User: The target is a DUF5615 domain-containing protein from Bacteroidota: MQPEWEIWIDVNISPAIAKWIRDETGIQTKSAYTLELYTLPDIEIYRKAKEYGNVILISKDADFPELISKQGAPPKLINIKIGNCNNQTLWELLKPHINKAINLLITDNIDIVEIDSVTR

The starting binder is a nanobody: EVQLLESGGGEVQPGGSLRLSCAASGFTFSRALMSWYRQAPGKQREWVSTITSDGSTDYAESVKGRFTISRDNAKNTLYLQMSSLRAEDTAVYYCARLIKVIRGGEVLPVADVWGQGTLVTVKP

In silico complex, binder last:
């Protein structure tokens, strides 16, 4: 049995999204506010996630891809490339792809997946 | 700082061989999806070969059976062994790191870091 994975949502993403991801995926999902990470710099969030182990970070921040590629997984990352938008628009991008992104990270031995809004 | 530095290019006769190297630094090379591309004069850059972190390989049809991609994770180095070289293989060869992007419902490998390239010239 694989260790249980957990999803952590970066501070730039509304806590409402955490509930929607949890409902869609069945994976325990926590926001930066629930984890009390909203006052920490990205490197400290990375370190906490690394100590925890089986964490997938979800972020729009450009800094996490660099941190993970430089210092390694865990944590793993879903990086979202989208402009400024409301929660509903963000969820409309995530919902059809979130399970595929998670599966790529867990089963296909990759550390970072990008989801972007470019249709071409 | 993430860097890819190619070497091993040069002039070679048709039918000859060359081995290209790409020294990687600034990231965890052993976990990275890596690729070779090439750009002939006046042409668009084209994909040559890809190797996964666990060693699975794939090749463009034009180079299958002649080129071999490999990696040495202990040395943070990507290789391209080229044999049976032809004039149409003349190009600048680029090392690239790839990421997986979900775009329009497809999973696409996309290069996010490039080397500066090394020139391979196959004499007519």
């Amino acid at each position: 049995m694989q260790p249980e994975w957990e999803i952590w949502i970066d501070v730039n993403i509304s806590p409402a999204i955490a509930k929607w991801i949890r409902d869609e995926t069945g994976i325990q999902t926590k926001s930066a506010y629930t984890l009390e990470l909203y006052t920490l710099p990205d490197i400290e969030i990375y370190r906490k996630a690394k100590e925890y182990g089986n964490v997938i970070l979800i972020s729009k921040d450009a800094d996490f891809p660099e941190l993970i590629s430089k210092q390694g997984a865990p944590p793993k990352l879903i990086n979202i490339k989208i402009g400024n938008c409301n929660n509903q628009t963000l969820w409309e991008l995530l919902k059809p792809h979130i399970n595929k992104a998670i599966n790529l990270l867990i089963t296909d031995n990759i550390d970072i997946v990008e989801i972007d809004s470019v249709t071409r | 700082e993430v860097q890819l530095l190619e070497s091993g290019g040069g002039e070679v006769q048709p039918g000859g061989s060359l081995r290209l190297s790409c020294a990687a630094s600034g990231f965890t090379f052993s976990r990275a999806l890596m690729s070779w591309y090439r750009q002939a004069p006046g042409k668009q850059r084209e994909w040559v070969s890809t190797i996964t972190s666990d060693g699975s390989t794939d090749y463009a049809e034009s180079v299958k059976g002649r080129f071999t991609i490999s990696r040495d994770n202990a040395k943070n180095t990507l290789y391209l062994q080229m044999s049976s070289l032809r004039a149409e293989d003349t190009a600048v060869y680029y090392c690239a790191r790839l990421i997986k992007v979900i775009r329009g419902g497809e999973v696409l490998p996309v290069a996010d870091v490039w080397g500066q390239g090394t020139l391979v010239t196959v004499k007519p």

Where does it sit?

Model: It is modelled with CDR3 along the target strand around Glu114 and Asp116, reaching the helix that carries His97 and Leu104. CDR1 meets target Ser69 and the loop from Asn109 to Asp111. Numbering is sequential along each chain, without an antibody scheme. Every structure and binding effect described here is a computational prediction, not a measurement.

User: What does Arg31Gly do in CDR1?

Model: Arg31 forms a salt bridge with target Asp111 and a hydrogen bond with Asn109, close to the like-charged Lys76. The candidate is predicted to bind far worse than the start, which stays the running best. No reliable pose emerges, so losing those bonds is only a plausible cause.

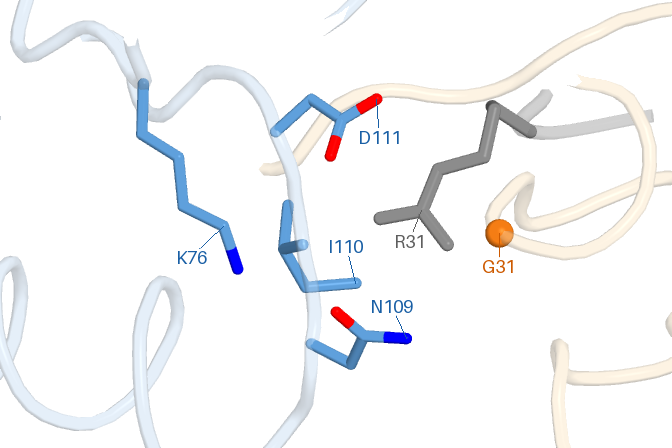
Arg31Gly, with the old side chain gray, the new residue orange, and target Lys76, Asn109 and Asp111 blue. In every panel, a dashed line is a polar contact in that particular model; the text follows the consensus of the predictions, so the two can differ.

User: And Thr28Val, in the same loop?

Model: Thr28 hydrogen-bonds to the backbone of target Ser69 through both its backbone and its hydroxyl. Predicted affinity increases, making this the running best. Valine keeps the backbone bond and rests against target Gln71, suggesting that packing is worth more here than the hydroxyl.

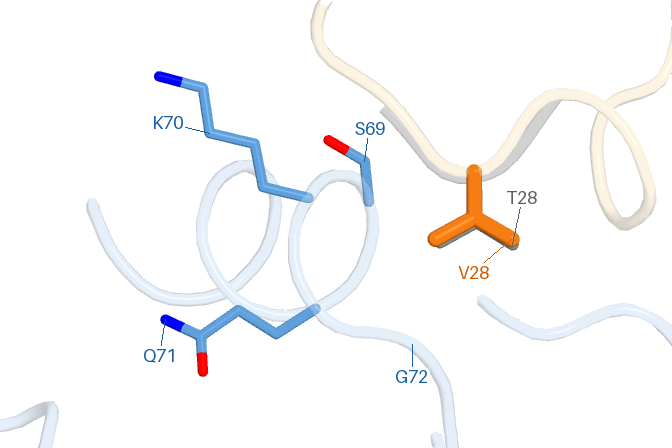
Thr28Val beside target Ser69 and Gln71.

User: What about Arg97Ile with Ile99Val, in CDR3?

Model: Arg97 grazes target Ser69, and Ile99 lies against Glu114. The pair comes out far behind in the prediction and is dropped. Ile97 finds no lasting contact, while Val99 still meets Glu114. Lost charge or reduced bulk could be responsible, but neither swap is tested alone.

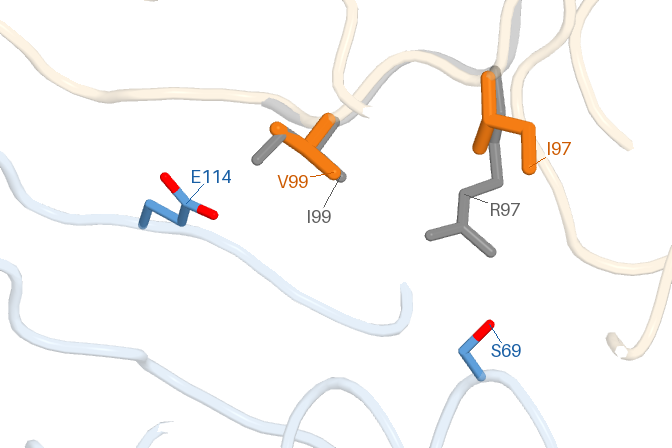
Arg97Ile and Ile99Val with target Ser69 and Glu114.

User: How does Val101His fare?

Model: Val101, also in CDR3, leans on target Glu114. Predicted affinity is about unchanged, so valine stays. Histidine keeps that contact and adds a hydrogen bond to target Asp116, which perhaps only repays the cost of taking polar groups out of water.

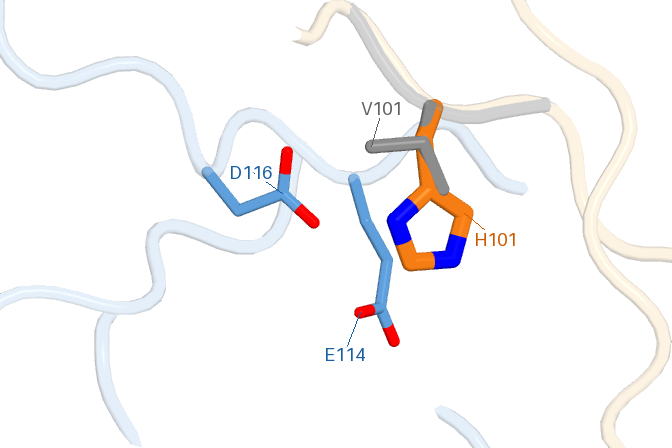
Val101His near target Glu114 and Asp116.

User: And Arg103Asn, further along CDR3?

Model: Arg103 lies against target Asp116 and Val118, forming a salt bridge with the aspartate. The swap is expected to reduce affinity sharply and is not kept. Asparagine hydrogen-bonds to the Val118 backbone, but the bridge and packing disappear, as does a bond from binder Arg31 to the target Asn109 backbone. A short, neutral side chain probably cannot replace arginine's reach and charge.

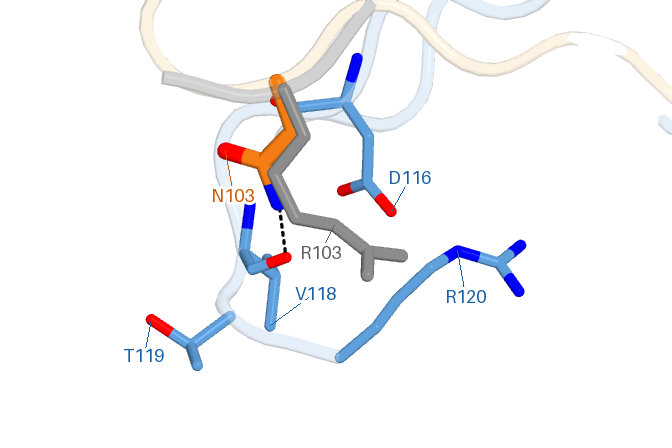
Arg103Asn with target Asp116 and Val118.

User: What happens with Ile102Val?

Model: This CDR3 isoleucine nestles among target His97, Lys100, Ala101, Leu104, Val113 and Ile115, while its backbone pairs with Glu114 and Asp116. The candidate is predicted to bind far worse, so isoleucine stays. Valine preserves the backbone bonds but packs against His97 alone. Being one carbon smaller, it apparently underfills the pocket between helix and strand.

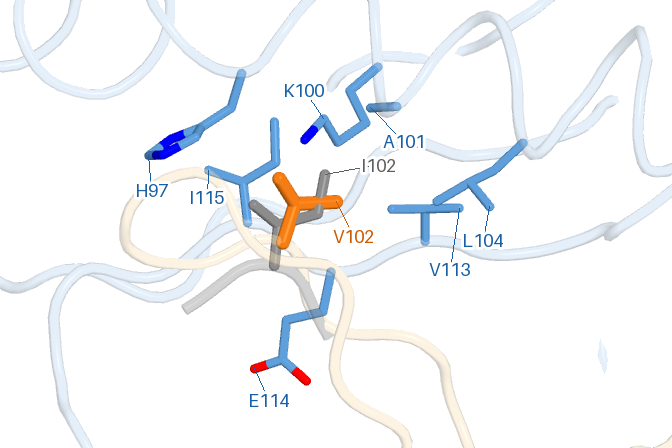
Ile102Val among target His97, Ala101, Val113 and Ile115.

User: What about Lys100Tyr, in the binder's CDR3?

Model: The lysine rests on target Ile110 and shares a backbone hydrogen bond with Glu114. The swap is computed to be favorable and joins Val28 in the running best. Tyrosine has the same partners, so the contacts alone do not explain the gain. Its broad ring may cover the nonpolar Ile110 better.

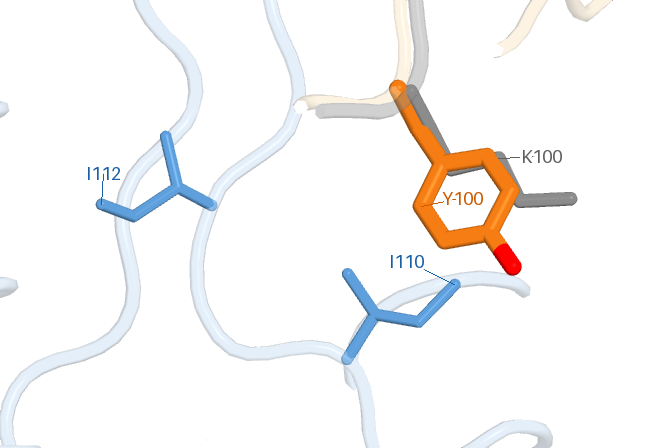
Lys100Tyr beside target Ile110 and Ile112.

User: And Leu98Thr together with Leu108Ile?

Model: Neither CDR3 leucine has a stable contact with the target. The candidate comes out ahead in the prediction, and both swaps are carried forward. The new residues make no lasting contact either. An effect on loop shape is possible, but neither swap can be credited separately.

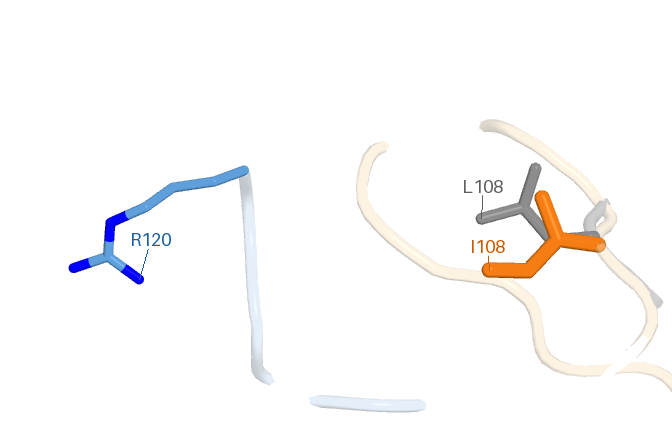
Leu108Ile with target Arg120.

User: How about Tyr100Arg with Arg103Asn?

Model: Tyr100 covers target Ile110 and bonds to the Glu114 backbone, while Arg103 engages Asp116 and Val118. Predicted affinity decreases steeply, and the running best stands. The pose is too uncertain to read. Arg103Asn was already very unfavorable alone, so the part played by Tyr100Arg is unknown.

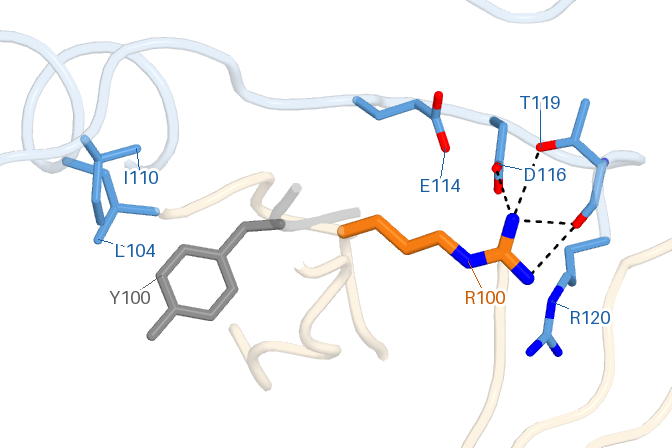
Tyr100Arg with target Ile110, Glu114 and Asp116.

User: What do Arg31Leu and Gly104Met do?

Model: Arg31 holds target Asp111 and Asn109, including the latter's backbone, and Gly104 in CDR3 just brushes Val118. Together the swaps are computed to be strongly unfavorable and are discarded. There is no dependable pose. Leucine cannot make arginine's polar bonds, a likely cost, though methionine may contribute too.

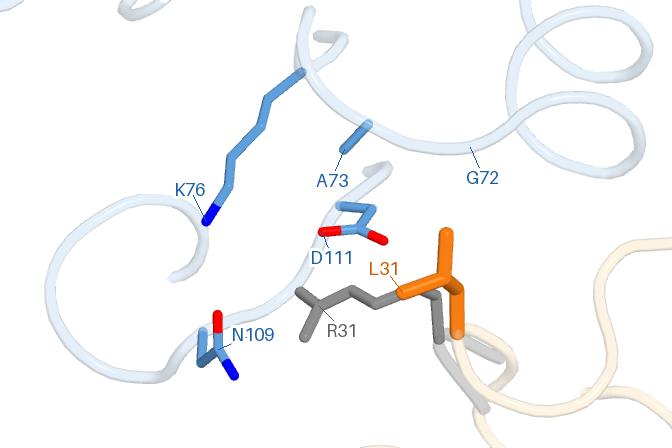
Arg31Leu near target Lys76, Asn109 and Asp111.

User: And Arg31Ser?

Model: Arg31 starts with the same bonds to target Asn109 and Asp111. This candidate is predicted to bind much worse, so arginine remains. Serine hydrogen-bonds to Asp111 but loses the salt bridge and Asn109, which suggests that polarity without length and charge is insufficient.

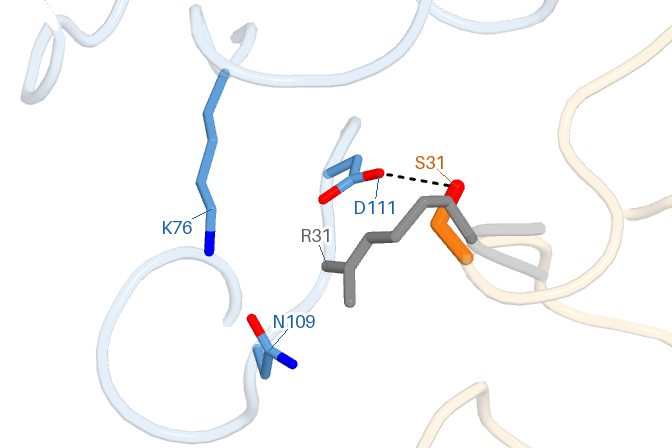
Arg31Ser with target Lys76, Asn109 and Asp111.

User: What about Thr52Met, in CDR2?

Model: Thr52 sits against target Ile110. The swap is expected to reduce affinity and is left out. Methionine touches the same residue, so the contacts offer no clear explanation. Its longer, more flexible chain may fit less comfortably.

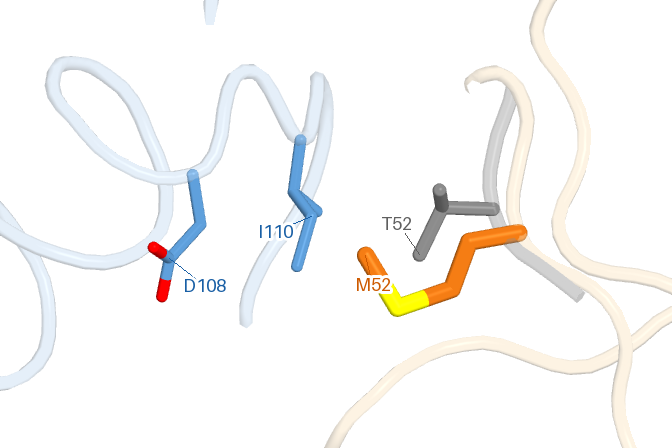
Thr52Met beside target Asp108 and Ile110.

User: How does Leu33Asn with Arg103Gly fare?

Model: Leu33 in CDR1 has no regular target partner, whereas Arg103 meets target Asp116 and Val118. The pair falls far behind the running best in the prediction and is dropped. Asn33 only skims target Asn109, and Gly103 skims His97 and Asp116. Binder Ser53 gains a hydrogen bond to Asn109, but Arg31 loses its bond to that residue's backbone. Binder Arg97 also loses the salt bridge it makes with target Glu66 in the running best, and binder Ile99 leaves target Glu114. Removing Arg103 may loosen the wider interface, though the swaps cannot be separated.

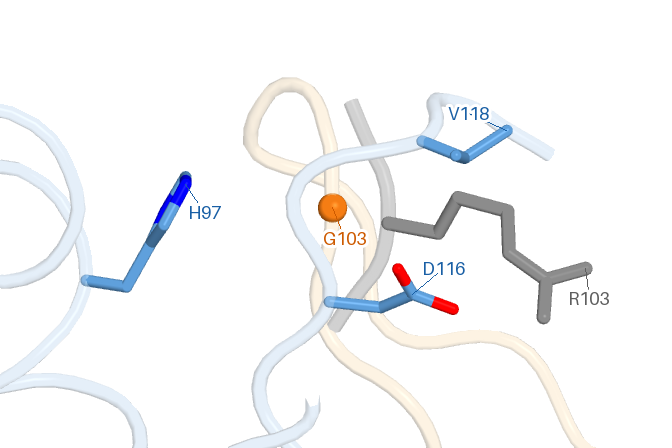
Arg103Gly with target His97, Asp116 and Val118.

User: And Ile102Leu?

Model: In the running best, Ile102 contacts target His97, Lys100, Ala101, Val113 and Ile115. Predicted affinity decreases, so isoleucine is retained. Leucine keeps the backbone pairing and reaches target Leu104 but loses Ile115, while binder Gly105 gains a backbone hydrogen bond to His97. Since the two side chains are the same size, shape seems to matter as well as volume.

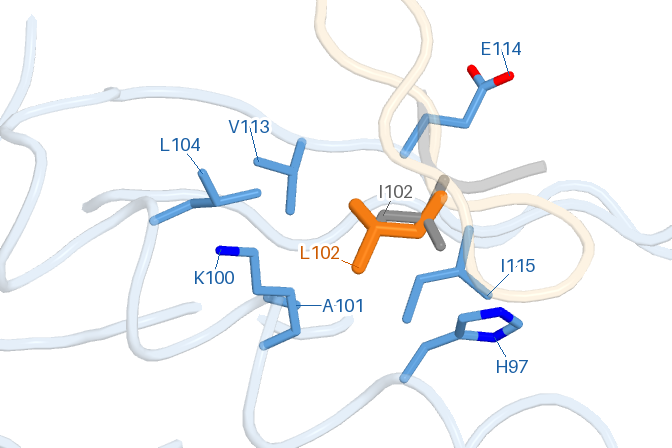
Ile102Leu among target His97, Leu104, Val113 and Ile115.

User: What does Tyr100His do?

Model: Tyr100 lies over target Ile110, with its backbone bonded to Glu114. The swap is computed to be highly unfavorable, and tyrosine stays. Histidine keeps both contacts, leaving the reason uncertain. A smaller, more polar ring may simply be a poorer cover for isoleucine.

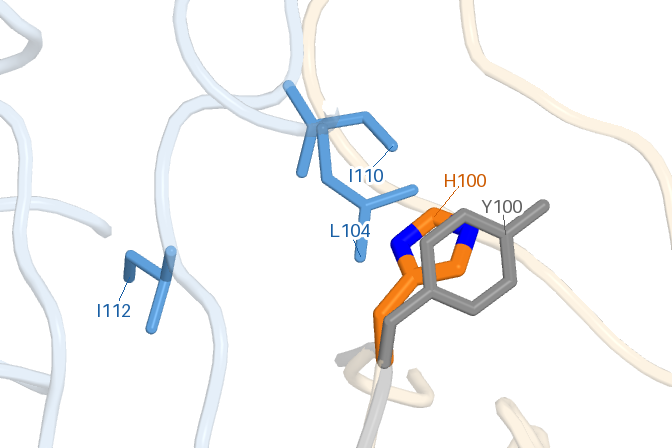
Tyr100His near target Leu104, Ile110 and Ile112.

User: What about Arg31Gly on the current running best?

Model: Arg31 still bonds to target Asn109 and Asp111. The candidate is again predicted to bind far worse and is set aside. Glycine hardly reaches Asp111, and new packing between binder Val28 and target Lys70 apparently cannot make up for the missing bonds.

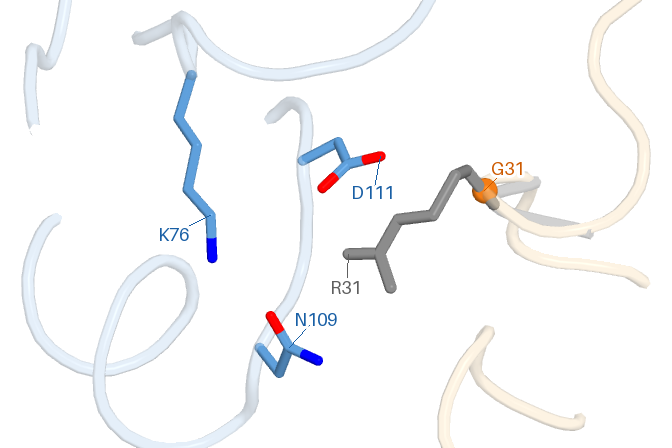
Arg31Gly beside target Lys76, Asn109 and Asp111.

User: And Arg31Leu combined with Arg103Gly?

Model: These arginines form salt bridges with target Asp111 and Asp116, respectively. The combination is expected to reduce affinity greatly and is not adopted. The nanobody takes a different pose, with Leu31 against target Ser117 and Gly103 faintly touching Asn109, Ile110 and Asp111. The two bridges plausibly help set its orientation.

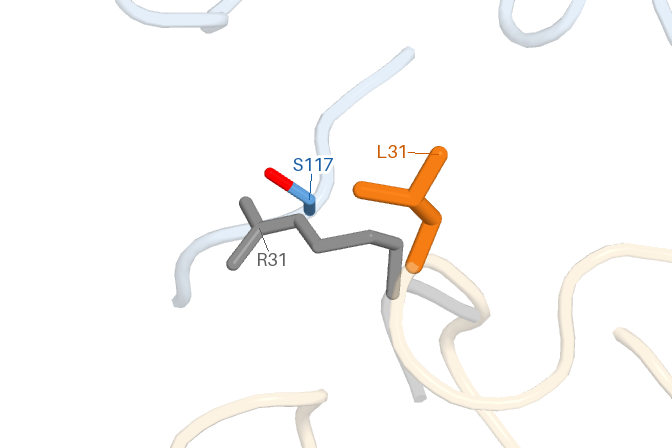
Arg31Leu near target Ser117, with the old binder laid onto the new pose.

User: Which design is best overall?

Model: The one carrying Thr28Val, Leu98Thr, Lys100Tyr and Leu108Ile. It is predicted to bind far better than the start, with a confidently modelled interface.

Its sequence is: EVQLLESGGGEVQPGGSLRLSCAASGFVFSRALMSWYRQAPGKQREWVSTITSDGSTDYAESVKGRFTISRDNAKNTLYLQMSSLRAEDTAVYYCARTIYVIRGGEVIPVADVWGQGTLVTVKP

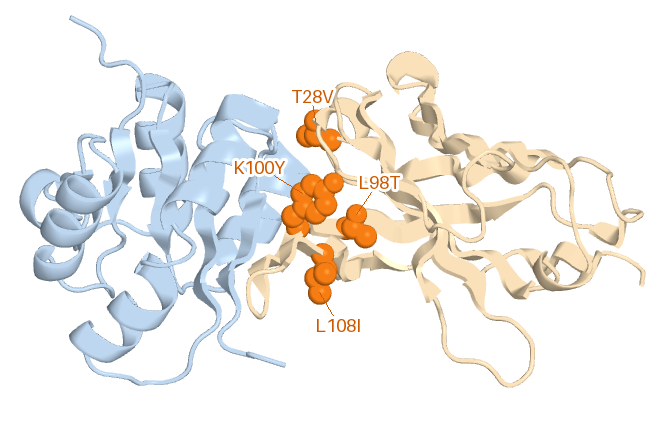
The whole final complex, with the target pale blue, the binder pale orange and the side chains that differ from the start as orange spheres.

User: What does this target want from a binder?

Model: The predictions favor long, positive side chains facing two target aspartates: Arg31 at Asp111 and Arg103 at Asp116. They also favor a CDR3 backbone paired with the target strand, with Ile102 filling the neighboring pocket and Tyr100 covering target Ile110. Elsewhere on the binder, they prefer nonpolar valine at 28, threonine over methionine at 52, Arg97 and Ile99 kept together, and Thr98 with Ile108 as a pair.

They disfavor short or neutral replacements at 31 and 103, a smaller or differently branched side chain at 102, and histidine at 100. An extra hydrogen bond, as with His101, does not by itself ensure higher predicted affinity.